A phenylalanine on a strand of the target, a DUF4440 domain-containing protein from Lewinellaceae, is the landmark of this site: all three CDR loops of the starting nanobody touch it. Every structure here is modelled, and every change in binding is a computed estimate, untested in the laboratory.

Target sequence: MLKKILLPAILLAATCACKNTTQPTSGPDPQPTTTPAQDQAAAQQLIQDIFDNVWSGTDTSYVSRYQTEDFVLLEHGEIWTNDTIRNYQLRKLANARPDQDRRLNSFDFFRAEQNGDEIWMAYHNRGHWVNTEGDTTFSMGWLESAVAKRYEEGWKLRMMHSTRLPR

Starting nanobody: QVQLQESGGGLVQAGGSLRLSCTYSGQTSSIGAVGWFRQAPGKERETVATIDFGDGETQYADAVKGRFTISRDNAKDTVYLEMNSLKPEDTAVYYCASMGASVAQGRWSNWGQGTQVTVSS

Residues are numbered sequentially along each chain, without an antibody numbering scheme. The phenylalanine is the target's Phe138, met by binder residues Ala33, Thr50, Met99 and Trp108. In CDR2, Asp52 forms a salt bridge with the target's Arg164. In CDR3, Val103 rests in a pocket lined by the target's Phe51, Trp55, Leu73 and Trp142.

The first candidate has tyrosine in place of Thr50 and lysine in place of Val103, a change predicted to hurt binding severely. No reliable pose emerges. Threonine lay against the target's Phe138 and valine in the hydrophobic pocket, so crowding at the former or a buried charge at the latter could be responsible.

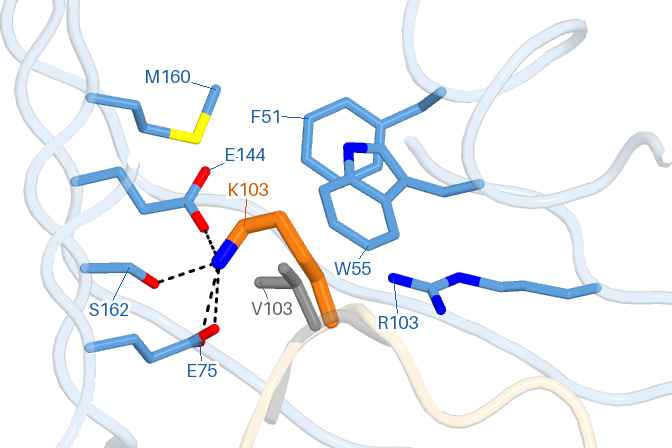
Lysine in place of Val103 near the target's Phe51, Trp55 and Glu75, with the old side chain gray, the new one orange and target residues blue. The close-ups each come from a single predicted structure, whose polar contacts are dashed; some don't hold up in repeat predictions, and the text doesn't count them.

Next come tyrosine in place of Ala33, in CDR1, and phenylalanine in place of Val103. Here the edits lower predicted binding. Tyrosine adds contact with the target's Met140 and Arg164, and phenylalanine reaches on to Glu144, Met160 and Ser162. However, the backbone hydrogen bond from position 103 to the target's Glu75 disappears, and the binder shifts, drawing Thr50 off Phe138. One or both rings may fit only by displacing the rest of the interface.

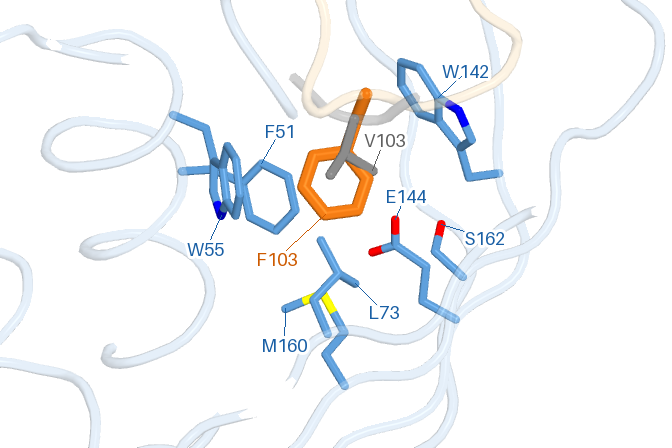
Phenylalanine in place of Val103 among the target's Phe51, Trp55, Leu73 and Trp142.

Once arginine is introduced in place of Asp55, in CDR2, the nanobody becomes a weaker binder in the model. Aspartate lay against the target's Pro166. Arginine meets Arg167 instead, and the binder's Gly54 gains a backbone hydrogen bond to that residue. A positive charge plausibly sits poorly in a region already holding the target's Arg126, Arg164 and Arg167.

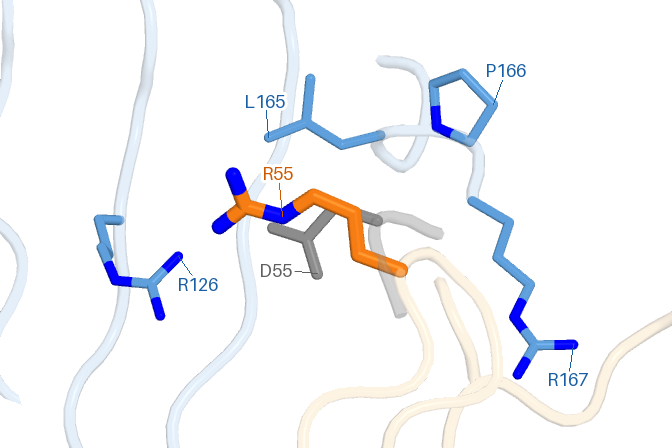
Arginine in place of Asp55 near the target's Arg126, Pro166 and Arg167.

For alanine in place of Thr50, in CDR2, the computed verdict is favorable. Both residues touch the target's Phe138, but alanine takes less room and brings no hydroxyl to the ring. The binder's Gln59 gains a hydrogen bond to the backbone of the target's Ser139, and Ser102 reaches Trp80, although Ala104 loses its contacts with Trp55 and Tyr88. The smaller side chain may let the surfaces settle together more comfortably. This candidate becomes the current lead.

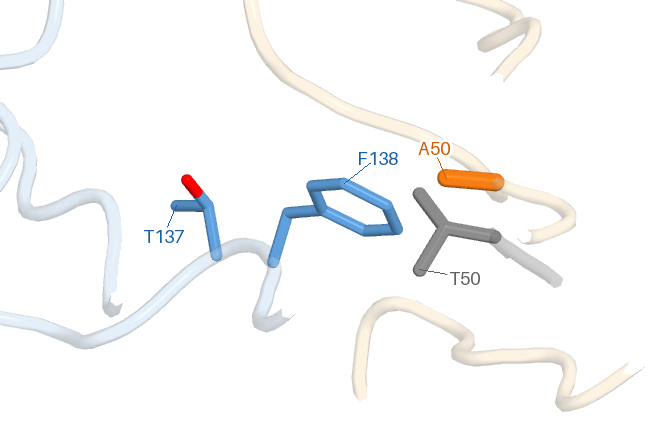
Alanine in place of Thr50 beside the target's Thr137 and Phe138.

With leucine in place of Gln59, also in CDR2, predicted binding is greatly weakened relative to the current lead. Glutamine touched the target's Phe138 and hydrogen-bonded to Ser139, including its backbone. Leucine, with no polar side-chain atoms, only leans on Thr137. This edge of the strand appears to suit a hydrogen-bonding partner.

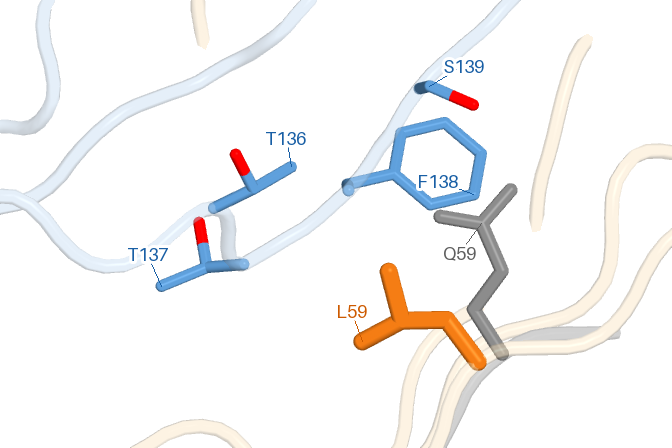
Leucine in place of Gln59 along the target's Thr136, Thr137, Phe138 and Ser139.

Leucine in place of Gly54, together with serine in place of Ala101 in CDR3, is expected to improve binding. Glycine only grazed the end of the target chain, whereas leucine lies against Arg164, Leu165 and Pro166. Serine keeps alanine's backbone hydrogen bond to the target's Trp142 and its contact with Arg164. The added hydrophobic surface is an attractive explanation, but neither edit is tried alone. Both join Ala50 in the current lead.

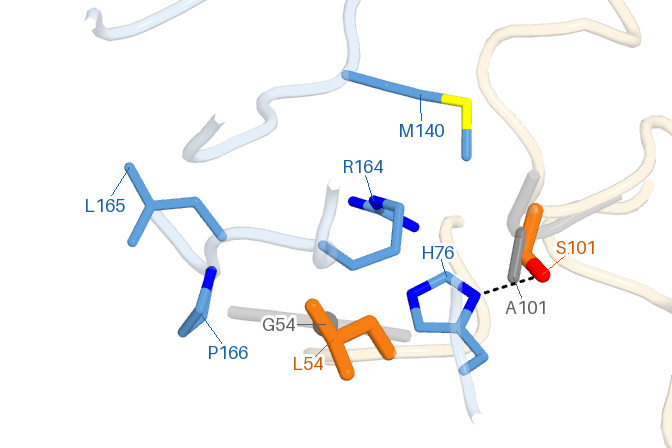
Leucine in place of Gly54 and serine in place of Ala101 near the target's His76, Arg164, Leu165 and Pro166.

A candidate with isoleucine in place of Ala50 and tyrosine in place of Gly106, in CDR3, is predicted to hurt binding. Isoleucine still touches the target's Phe138. Tyrosine preserves glycine's backbone hydrogen bond to the target's Trp129 and adds Trp55, Ser56, Lys92 and Arg103. Yet the binder's framework residue Thr47 loses the target's Asp101 and Thr137, and Asp52 leaves Phe138. Extra bulk at either position may push these neighbors away.

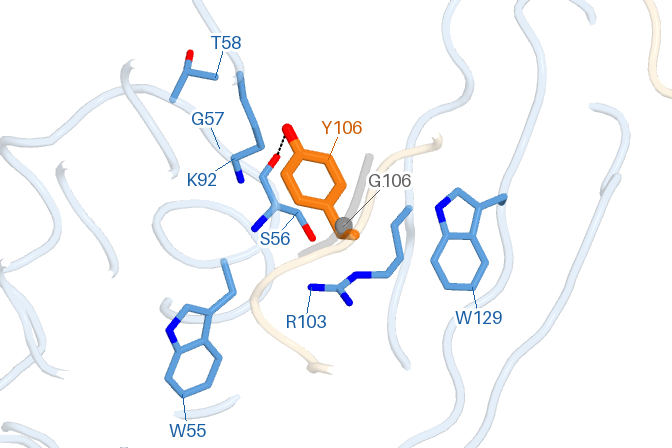
Tyrosine in place of Gly106 near the target's Trp55, Lys92, Arg103 and Trp129.

The next candidate carries asparagine in place of Asp52 and tyrosine in place of Trp108, in CDR3. Here the edits lower predicted binding sharply, leaving no dependable pose. Asparagine has aspartate's shape without the charge needed for the salt bridge to the target's Arg164. Tyrosine offers a smaller ring where tryptophan covered the target's Gln100 and Phe138. Either loss could matter.

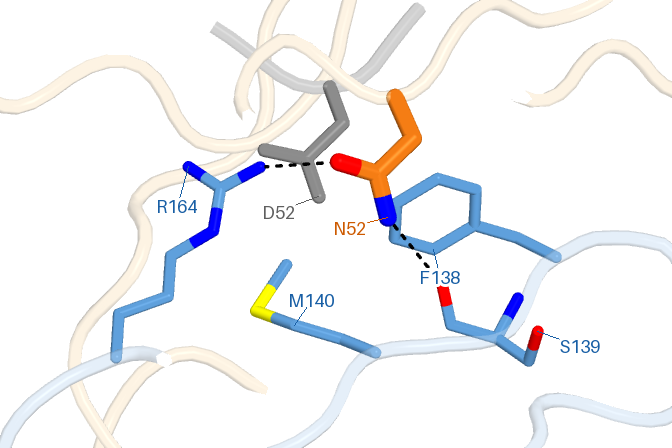
Asparagine in place of Asp52 near the target's Phe138 and Arg164.

Once aspartate is introduced in place of Ala50, along with arginine in place of Asp55, the model expects a far weaker binder. It finds no convincing arrangement of the chains. Aspartate would set a charge against the target's Phe138, while arginine replaces a residue that touched Pro166 and hydrogen-bonded to the backbone of Arg167. Arginine was unfavorable alone, and the aspartate may compound the problem.

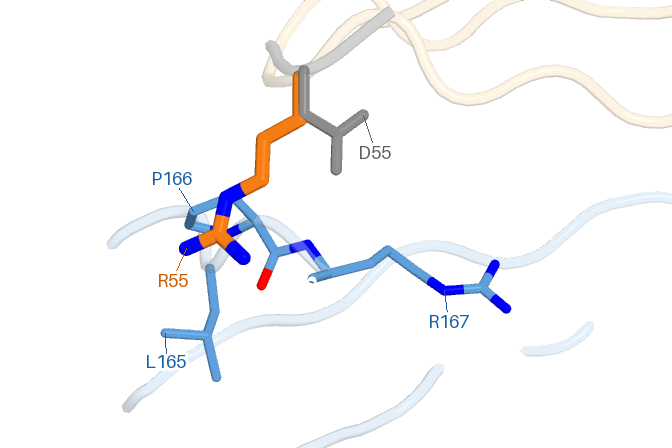
Arginine in place of Asp55, with the variant overlaid on the earlier pose beside the target's Leu165, Pro166 and Arg167.

For tyrosine in place of Met99 and arginine in place of Val103, both in CDR3, the computed verdict is strongly unfavorable. The pose is too uncertain to interpret. Flexible methionine had fitted against the target's Trp129 and Met140, where a rigid ring may not. Arginine, like the earlier lysine, would bring a long, charged side chain into a largely hydrophobic pocket, close to the target's own Arg103.

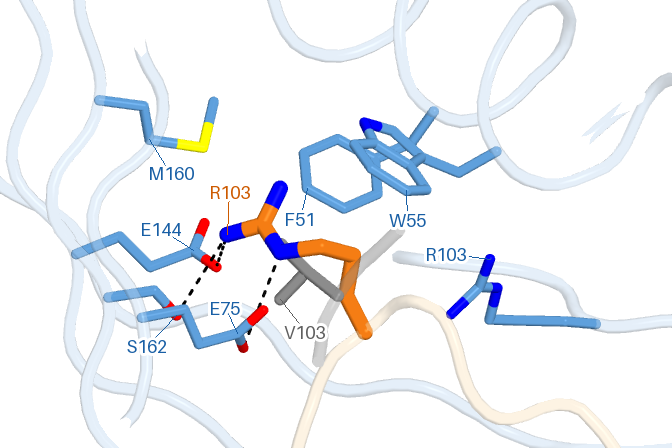
Arginine in place of Val103 near the target's Phe51, Trp55, Glu75 and Arg103.

With tyrosine in place of Ser102, in CDR3, predicted binding is essentially unchanged relative to the current lead. Serine hydrogen-bonded to the target's Glu75 and touched Trp80. Tyrosine spreads across Glu75, His76, Glu78 and Trp80 and bonds to Glu78 instead. There seems to be room for a ring, but the wider contact brings no clear gain, and serine stays.

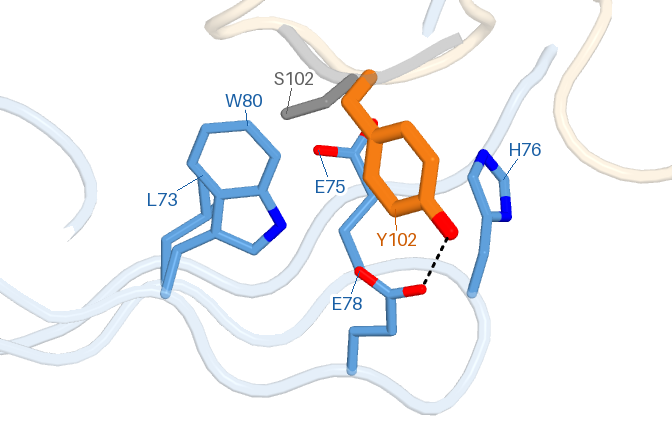
Tyrosine in place of Ser102 beside the target's Glu75, His76, Glu78 and Trp80.

Isoleucine in place of Leu54, combined with tyrosine in place of Trp108, is expected to weaken binding greatly. Isoleucine, which branches closer to the backbone, keeps the target's Arg164 but misses Leu165 and Pro166. Tyrosine finds no lasting partner where tryptophan held the target's Gln100 and Phe138. The binder shifts, and its Ala33 also leaves Phe138. Both candidates containing Tyr108 fare badly, which casts suspicion on that edit without isolating it.

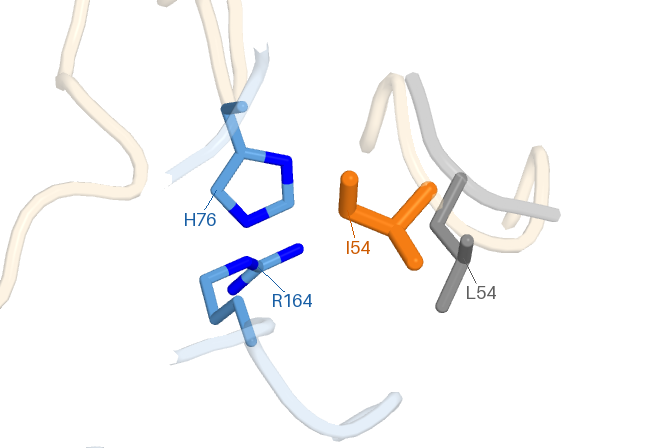
Isoleucine in place of Leu54 near the target's His76 and Arg164, with the old binder overlaid on the new pose.

The combination of proline in place of Asp52 and glycine in place of Ala104, in CDR3, is predicted to hurt binding severely. Proline stays against the target's Phe138 but cannot form the salt bridge to Arg164. Glycine gains a backbone hydrogen bond to the target's Tyr88 while giving up alanine's contact with Trp80. Loss of the bridge is a plausible cause, though a more flexible CDR3 could contribute.

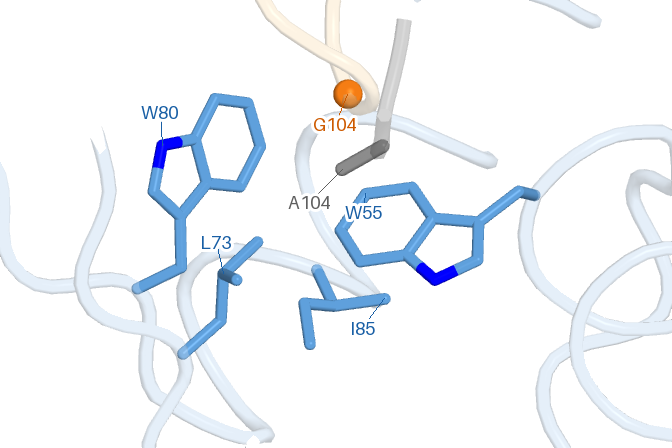
Glycine in place of Ala104 near the target's Trp55, Leu73 and Trp80.

Another candidate has proline in place of Ala104 and alanine in place of Gly106. Here the edits raise predicted binding. Where Ala104 touched the target's Trp80, proline nestles against Trp55, Leu73, Trp80 and Tyr88, with a backbone hydrogen bond to Tyr88. Ala106 trades glycine's backbone bond to the target's Trp129 for one to Arg103, and rests against Trp129 and Trp142. Both edits add compact nonpolar surface and restrict the backbone, so together they may fill gaps and steady the loop. Both enter the current lead.

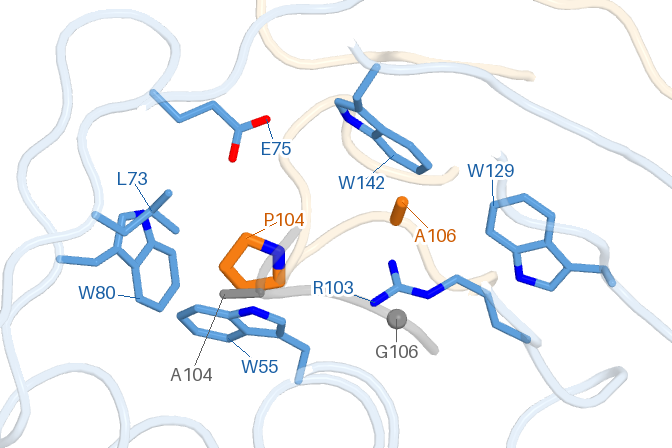
Proline in place of Ala104 and alanine in place of Gly106 among the target's Trp55, Leu73, Trp80, Trp129 and Trp142.

Once tyrosine alone is introduced in place of Ala50, the nanobody is predicted to become a much weaker binder. The ring touches the target's Phe138, as alanine did, but the framework residues Phe37 and Arg45 lose hold of the target's Gln100. A bulky residue here probably props the surfaces apart, in keeping with the earlier gain from shrinking threonine.

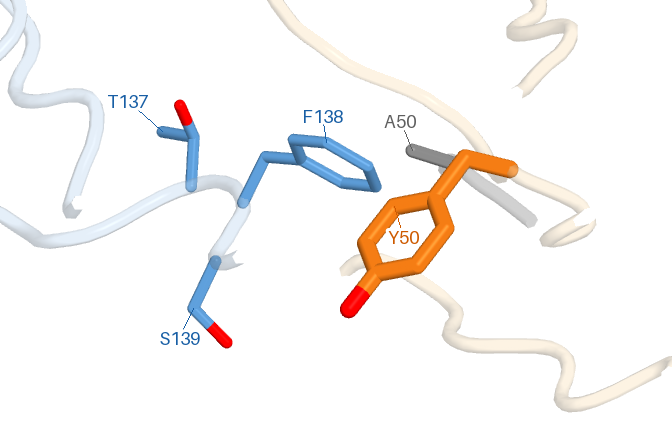
Tyrosine in place of Ala50 beside the target's Thr137, Phe138 and Ser139.

For lysine in place of Gly32, in CDR1, and threonine in place of Leu54, the computed verdict is strongly unfavorable. No trustworthy pose is found. Glycine only brushed the target's Met140 and Arg164, so lysine would add bulk and like charge near the arginine. Threonine offers less hydrophobic surface than leucine did to Arg164, Leu165 and Pro166. Their separate effects remain unknown.

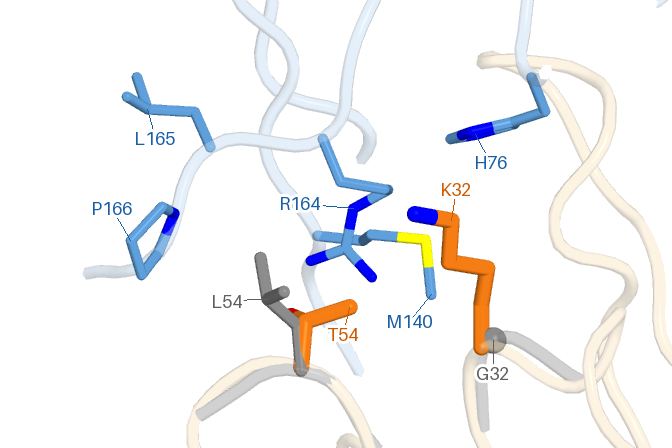
Threonine in place of Leu54 and lysine in place of Gly32, with the variant overlaid on the earlier pose near the target's Met140, Arg164 and Pro166.

The best design overall carries Ala50, Leu54, Ser101, Pro104 and Ala106. Its interface is modelled with confidence, and its predicted binding is far better than that of the starting nanobody.

Final sequence: QVQLQESGGGLVQAGGSLRLSCTYSGQTSSIGAVGWFRQAPGKERETVAAIDFLDGETQYADAVKGRFTISRDNAKDTVYLEMNSLKPEDTAVYYCASMGSSVPQARWSNWGQGTQVTVSS

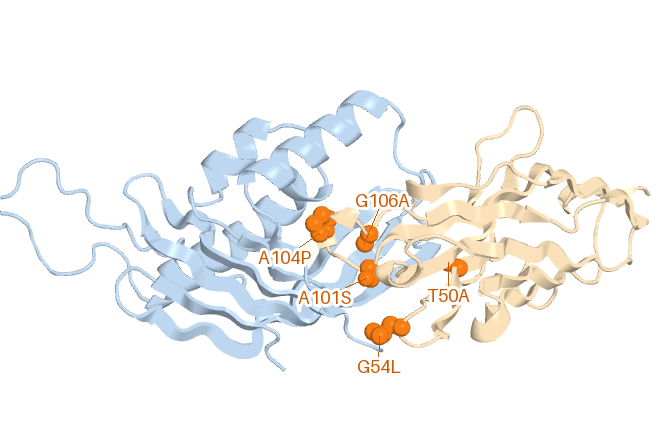
The whole final complex, with the target pale blue, the binder pale orange and the side chains that differ from the start as orange spheres.

Against this target, the predictions favor a compact, hydrophobic CDR3 tip: Val103 against the target's Phe51, Trp55 and Trp142, with Pro104 and Ala106 fitted among the surrounding aromatic rings. At the target's Phe138, they favor small Ala50, accompanied by Met99 and Trp108. Toward the arginine-rich end of the target chain, they favor acidic Asp52 and Asp55, with Leu54 supplying nonpolar contact and Ser101 beside Arg164. Binder position 59 appears to need a hydrogen-bonding side chain, while position 102 accepts serine or tyrosine.

Single edits argue against a large ring at binder position 50, arginine at 55 and leucine at 59. Paired edits suggest, less firmly, avoiding charge or bulk at 103, losing the acid at 52 and shrinking the ring at 108. The predictions favor side chains that fill local gaps while leaving the surrounding contacts largely in place.